Editing an antibody against insulin-like growth factor 1

A surface that mixes acidic side chains with exposed hydrophobic ones poses a double problem: a binder has to cover the greasy patches without stranding the charges away from water. Insulin-like growth factor 1 from Rhinopithecus roxellana presented such a site to an antibody Fv. Every structure here was modelled, and every verdict on binding came from prediction rather than measurement.

Target sequence: GPETLCGAELVDALQFVCGDRGFYFNKPTGYGSSSRRAPQTGIVDECCFRSCDLRRLEMYCAPLKPAKSA

Starting antibody: VH: EVQLVESGGGLVQPGGSLRLSCAASGFTDDVSLTNWVRQAPGKGLEWVGQILSKNGSPTTHYAESVKGRFTISRDDSKNSLYLQMNSLKTEDTAVYYCARYEFKPTPTLYWGQGTTVTVSS VL: DIVMTQTPLSLSVTPGQPASISCKSSQSLLGILGKSSLNWVLQKPGQSPQRLIYEVSNRASGVPDRFSGSGSGTDFTLKISRVEAEDVGVYYCMQYRSFLTFGQGTKLEIK

Backbone model:
Amino acid sequence: GPETLCGAELVDALQFVCGDRGFYFNKPTGYGSSSRRAPQTGIVDECCFRSCDLRRLEMYCAPLKPAKSA
Amino acid sequence: EVQLVESGGGLVQPGGSLRLSCAASGFTDDVSLTNWVRQAPGKGLEWVGQILSKNGSPTTHYAESVKGRFTISRDDSKNSLYLQMNSLKTEDTAVYYCARYEFKPTPTLYWGQGTTVTVSS
Amino acid sequence: DIVMTQTPLSLSVTPGQPASISCKSSQSLLGILGKSSLNWVLQKPGQSPQRLIYEVSNRASGVPDRFSGSGSGTDFTLKISRVEAEDVGVYYCMQYRSFLTFGQGTKLEIK
């Protein structure tokens, strides 16, 4: 069946995909996001009860922080 | 050093309620995944449920045998988790353990010492 | 639910002899990262469960090298190369691919 990720494996996969960026379970309210019917579910609901892949996981990674100035 | 300490067990009559606590310390991940696991006398380990949280957004899941009767929650102070047990039955008699993952460097599960719940007339 | 089946359910072993415990899952434990989500847990008499082997083959801190784990997919094995008196207890396999489920446990005794 579809790949589902619940609990520990989901967290492990998010840490692998996102690395030092970190991640969110629910996307922050974004000012640049679509204004219509923003997803009501977070990554846990999506991956645990539906199918999940690495592209879906990356959507929940936090933005890269700017490099420090020299 | 990670530590988990359960408390709140005791004797309760069928139909009664009890709240267990799990105090965690030493965990460094900003995500927490804690499970409640029970063991009836002379029996094996049985998963009860879990709470997965990050940034104050917890998600809970439960075994069918306890769904609707048990609720896992956390304190806003973030040092303790709770298992609220309602409509208790004699078959809920068990030692209850909290077990929490440490994810770095690799996911591993740490266990508390357990707290005993006895449901009898 | 993923069902975990252990065999045997009971072992009686002469000290110094090897022991082997099989654990089979009803579904593959191979995850999206190419890892199998299988741990072994030991519960010594009168004690709480403790970590023994994580992610199939990695020994937890303080676990002697006479313990080894192997397997992949649905078939997993815990081996003790030379059983000692301190190894008595109940051994559980545990999957974490989808929530947690445990095998029935294997009780190890010294004869």

Numbering runs sequentially along each chain, not by an antibody scheme. Antibody residues are marked heavy or light, and unmarked residues belong to the target. Each candidate was made from the running best, initially the starting antibody, and compared with it.

The first candidate combined heavy L33→T in CDR-H1 with light R97→N in CDR-L3. The leucine had rested on G7 and A8, while the arginine had formed salt bridges with E3 and E9 and a hydrogen bond to the T4 backbone. The pair was computed to be strongly unfavorable. No reliable pose emerged, so lost packing and lost charge pairing were both possible causes.

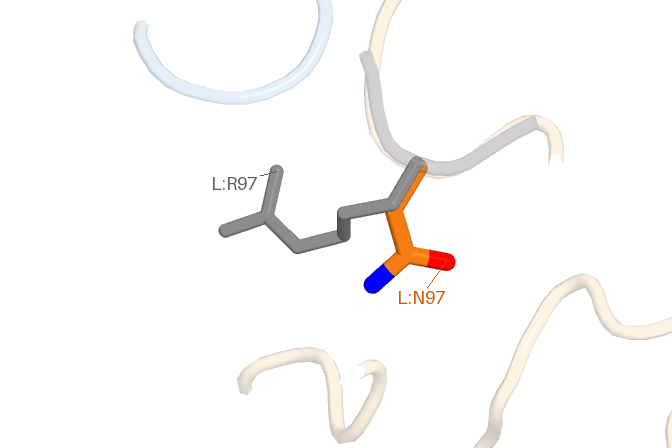
Light R97→N with the old binder overlaid on the new pose, the old side chain gray and the new orange; target residues, blue elsewhere, are too distant to appear. In every panel, a dashed line is a polar contact in that particular model; some don't hold up in repeat predictions, and the text doesn't count them.

Next, heavy P107→H in CDR-H3 replaced a proline lying against D12, and light R97→M removed the arginine that held E3, T4 and E9. The computed effect was neutral. Histidine hydrogen-bonded to D12, methionine met L5, and light Q27 picked up E3, perhaps offsetting the missing salt bridges.

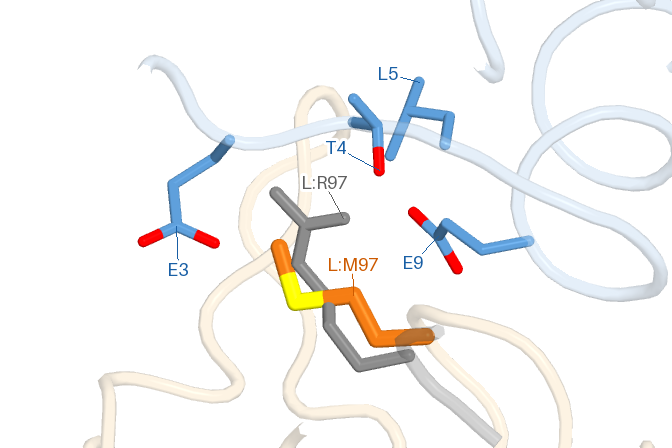
Light R97→M with target E3, T4, L5 and E9.

Heavy K54→F changed a CDR-H2 lysine that lay along F23 and F25 and hydrogen-bonded to the F23 backbone. This was computed to be unfavorable. Phenylalanine still touched both rings but could not donate that bond. Other candidates lost the bond without a net penalty, so this was probably only part of the reason.

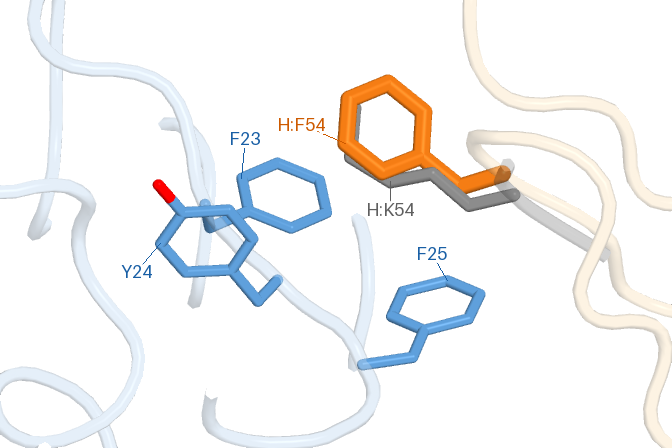
Heavy K54→F with target F23, Y24 and F25.

Heavy S53→L enlarged the neighboring serine, which only grazed F25. The prediction hardly moved. Leucine also just brushed the ring, suggesting that hydrophobic bulk offered little where it could not be buried.

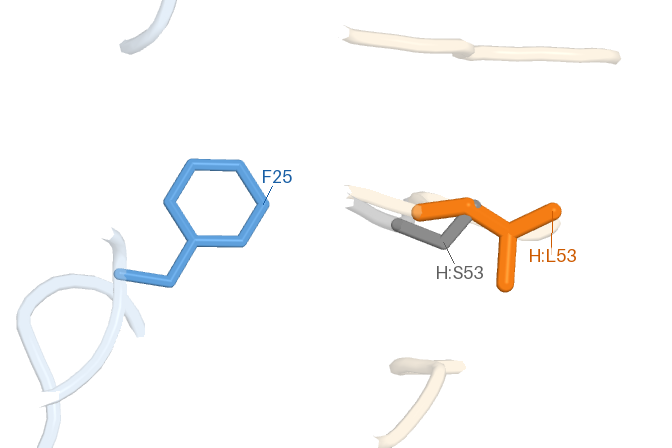
Heavy S53→L with target F25.

Heavy K54→F, at the F23 and F25 patch, was then paired with light F99→W, at a CDR-L3 position touching C6. Together they were computed to be neutral. The new phenylalanine kept the aromatic contacts, and tryptophan spread across C6, C48 and F49. Since the heavy edit alone had been unfavorable, the larger ring plausibly compensated for it.

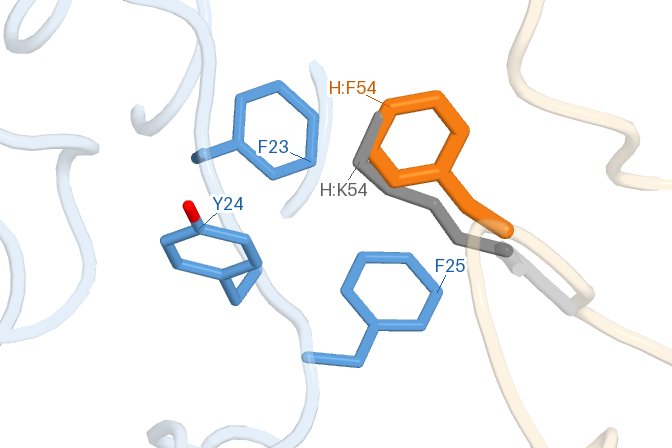
Heavy K54→F in the paired candidate, with target F23, Y24 and F25.

Heavy F103→N took away a CDR-H3 ring that covered A8 and V11. The candidate came out level with the running best. Asparagine only skimmed V11, D12 and Q15, but heavy Y101 gained a hydrogen bond to D12, which may have balanced the loss.

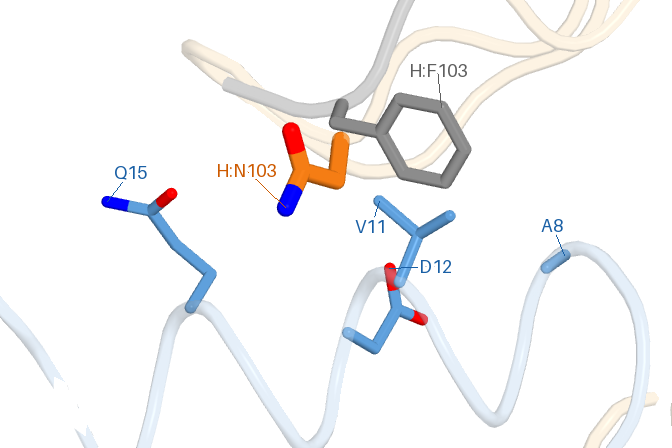
Heavy F103→N with target A8, V11, D12 and Q15.

Light F99→L shrank the side chain against C6, with a neutral computed result. Leucine made no lasting target contact, implying that the original ring contributed little.

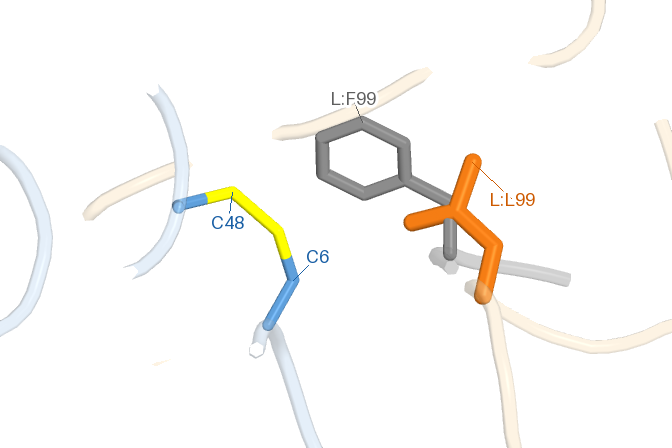
Light F99→L with target C6 and C48.

Heavy L52→V shortened a CDR-H2 contact with F25, while light K35→S removed a CDR-L1 salt bridge to D12. The combination was computed to be unfavorable. Its pose was too uncertain to read, although leaving D12 without a positive partner was one plausible cost.

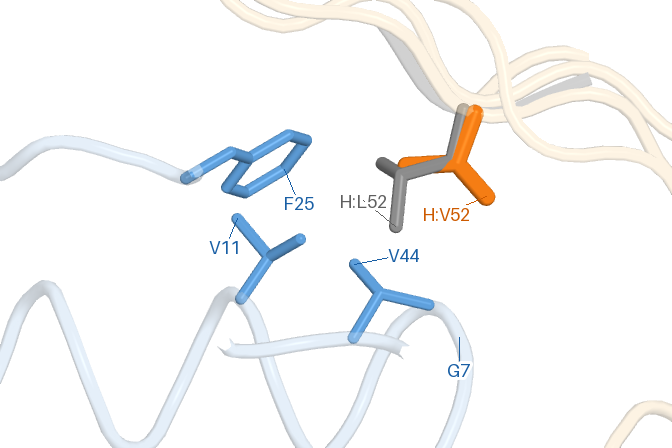
Heavy L52→V with target G7, V11, F25 and V44.

Another candidate joined heavy Y101→M, over A8 in CDR-H3, with light I32→L in CDR-L1. The isoleucine had touched L5, D53 and L54, with its backbone hydrogen-bonded to E9. Predicted binding was essentially unchanged. Both replacements kept the packing partners, which apparently sufficed without that bond.

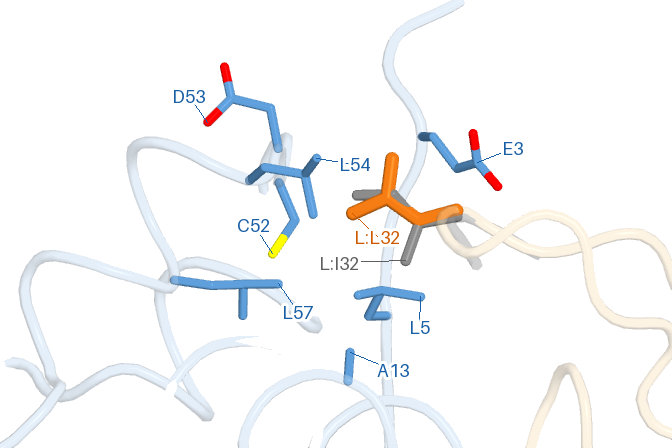
Light I32→L with target residues including L5, D53 and L54.

Heavy P107→R replaced the proline beside D12. It was computed to be slightly favorable and became the running best. Arginine kept the contact and added a salt bridge to D12, the likely source of the small gain.

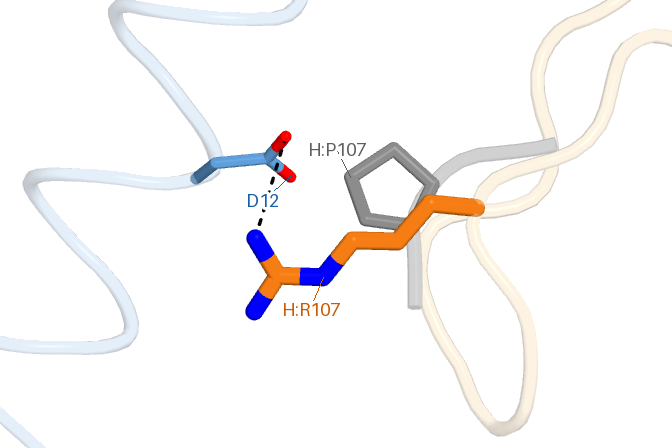
Heavy P107→R with target D12.

Heavy Y101→W then enlarged the ring on A8, while heavy R107→P undid the arginine paired with D12. This candidate was computed to be favorable and took over as the running best. Tryptophan sat on A8 and proline on D12. Elsewhere, heavy Q50 gained a hydrogen bond to the C6 backbone, and D12 gained contact with light L33 and a salt bridge with light K35. Tryptophan was now the only difference from the start, so the advance over that design belonged to it. Its broad ring may have covered the small alanine more fully than tyrosine or methionine did.

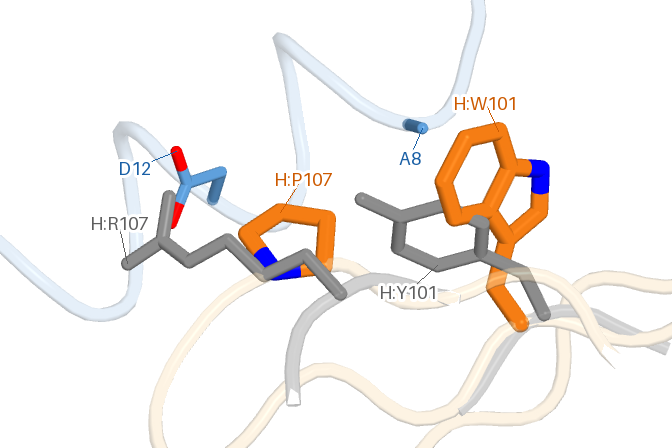
Heavy Y101→W and heavy R107→P with target A8 and D12.

Heavy W101→Y, on A8, came with heavy P105→G, at a CDR-H3 position lacking any persistent target contact. The result was computed to be unfavorable. Tyrosine still met A8 and glycine stayed clear of the target, but heavy Q50 lost its bond to C6 and light I32 left D53. This fitted a preference for tryptophan, though glycine might also have loosened the loop.

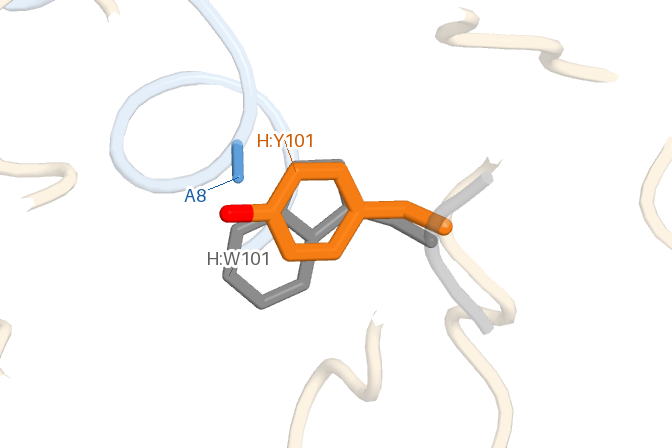
Heavy W101→Y with target A8.

Heavy P107→I and light F99→L altered the residues touching D12 and C6, respectively. Their computed effect was neutral. Isoleucine reached A8 as well as D12, and leucine stayed on C6 this time, so the wider contact brought no evident benefit.

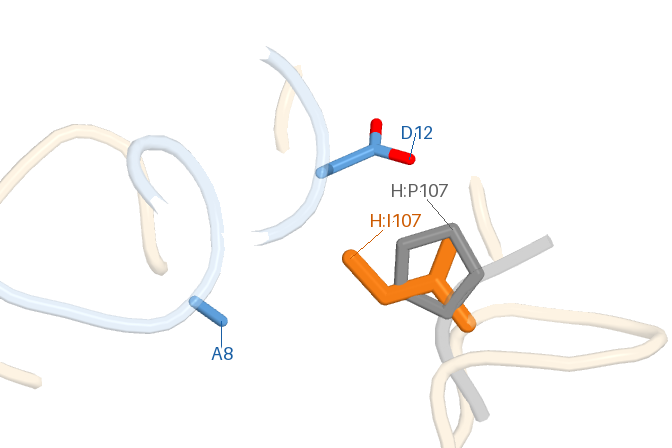
Heavy P107→I with target A8 and D12.

Heavy S57→V in CDR-H2 and light S37→R in CDR-L1 replaced serines that had faintly brushed N26 and E9, respectively. The pair was computed to be slightly favorable, and both edits were carried forward. Valine found no stable contact, whereas arginine lay against E9 and D12 and formed salt bridges with both. Light R97 gave up its bridge to E9, and heavy Q50 its bond to C6, possibly limiting the gain. The contacts pointed toward the new arginine, but neither edit was tested alone.

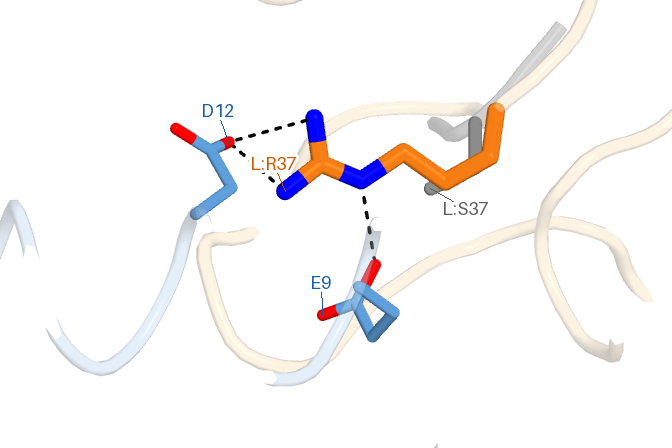
Light S37→R with target E9 and D12.

Heavy V31→I extended a CDR-H1 side chain resting on V11 and F25. The prediction stayed about level. Isoleucine kept V11 and traded F25 for F23, seemingly an even exchange of hydrophobic surface.

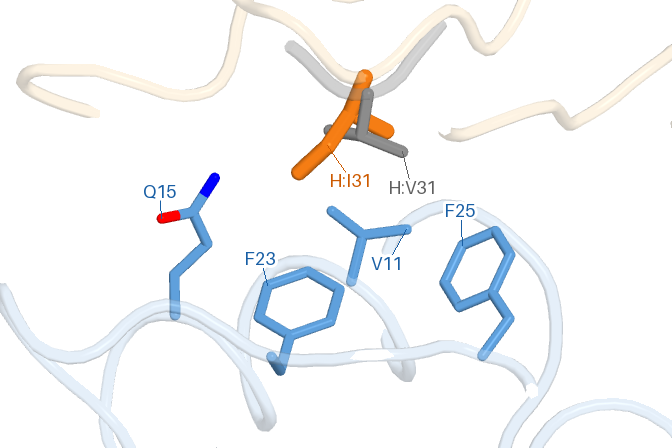
Heavy V31→I with target V11, Q15, F23 and F25.

Heavy L52→V trimmed a leucine that by now touched V11, F25 and V44, and light L30→K changed a CDR-L1 residue glancing off E3. This was computed to be neutral. Valine retained F25 and V44, while lysine merely grazed P2 and formed no salt bridge. The tolerance of valine cast suspicion on light K35→S in the earlier pairing, although the backgrounds differed.

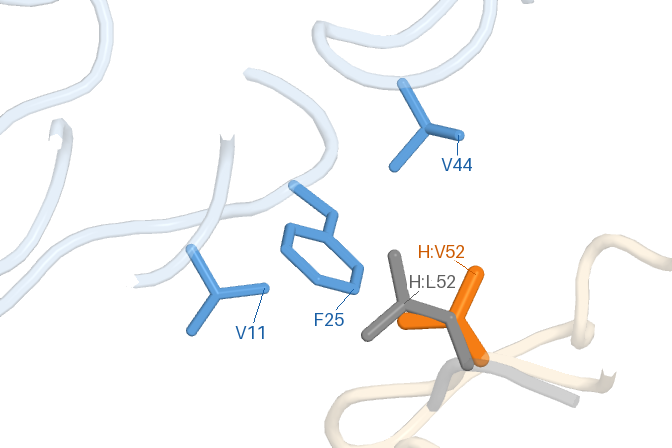
Heavy L52→V with target V11, F25 and V44.

Heavy P107→I, beside D12, was combined with light R97→K, where arginine held E3 and the T4 backbone. No clear change was computed. Isoleucine stayed against D12, and lysine kept the E3 salt bridge without the backbone bond, suggesting that either positive side chain could serve.

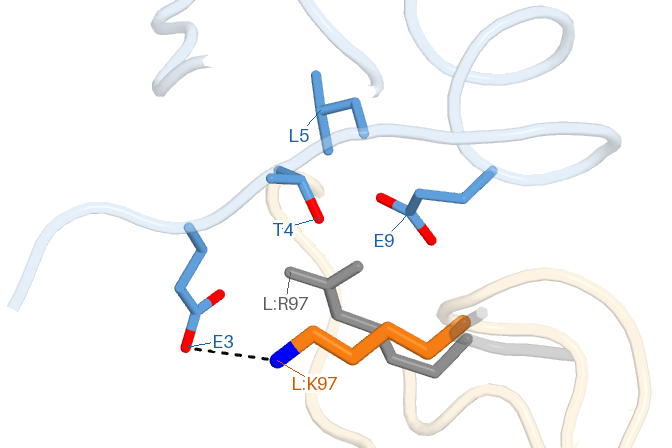
Light R97→K with target E3, T4, L5 and E9.

Light F99→I replaced the ring on C6 and was computed to be neutral. Isoleucine had no consistent contact, while light R97 regained its bridge to E9 and lost its bond to T4. Once more, the ring appeared dispensable.

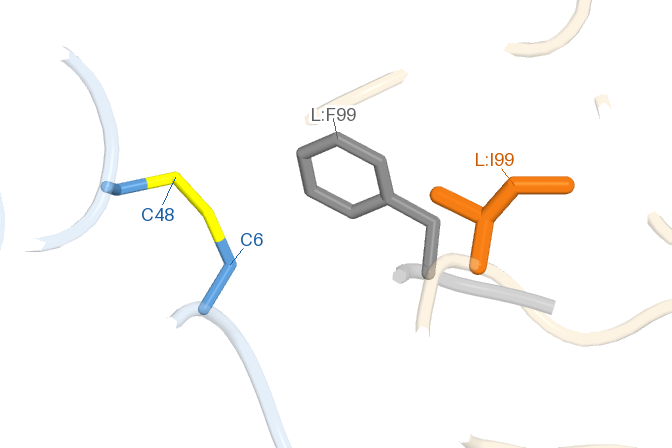
Light F99→I with target C6 and C48.

The best design overall carried heavy S57→V, heavy Y101→W and light S37→R. It was computed to be far more favorable than the start, with moderate confidence in its modelled interface.

Final antibody: VH: EVQLVESGGGLVQPGGSLRLSCAASGFTDDVSLTNWVRQAPGKGLEWVGQILSKNGVPTTHYAESVKGRFTISRDDSKNSLYLQMNSLKTEDTAVYYCARWEFKPTPTLYWGQGTTVTVSS VL: DIVMTQTPLSLSVTPGQPASISCKSSQSLLGILGKSRLNWVLQKPGQSPQRLIYEVSNRASGVPDRFSGSGSGTDFTLKISRVEAEDVGVYYCMQYRSFLTFGQGTKLEIK

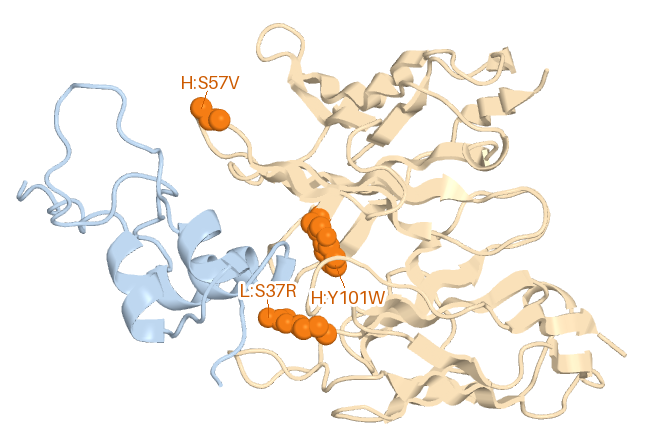
The final complex, with the target pale blue, the antibody pale orange and side chains that differ from the start as orange spheres.

Taken together, the predictions favored a broad aromatic side chain over A8, supplied by heavy W101, and positive side chains within reach of the target's acids: light R37 at E9 and D12, and arginine or lysine at light position 97 near E3. Hydrophobic cover surrounded these. Heavy L33 lay over G7 and A8, heavy V31 and heavy L52 over V11 and F25, light I32 over L5 and L54, and light L33 over A13 and F16. Beside F23, lysine was preferred to phenylalanine at heavy position 54.

The predictions argued against swapping that lysine for phenylalanine on its own, and against shrinking a hydrophobic contact while also removing a salt bridge. Modest aliphatic swaps were generally tolerated, as were the replacements tried for heavy F103 and light F99, but adding bulk or charge where it scarcely reached the target offered no clear predicted gain.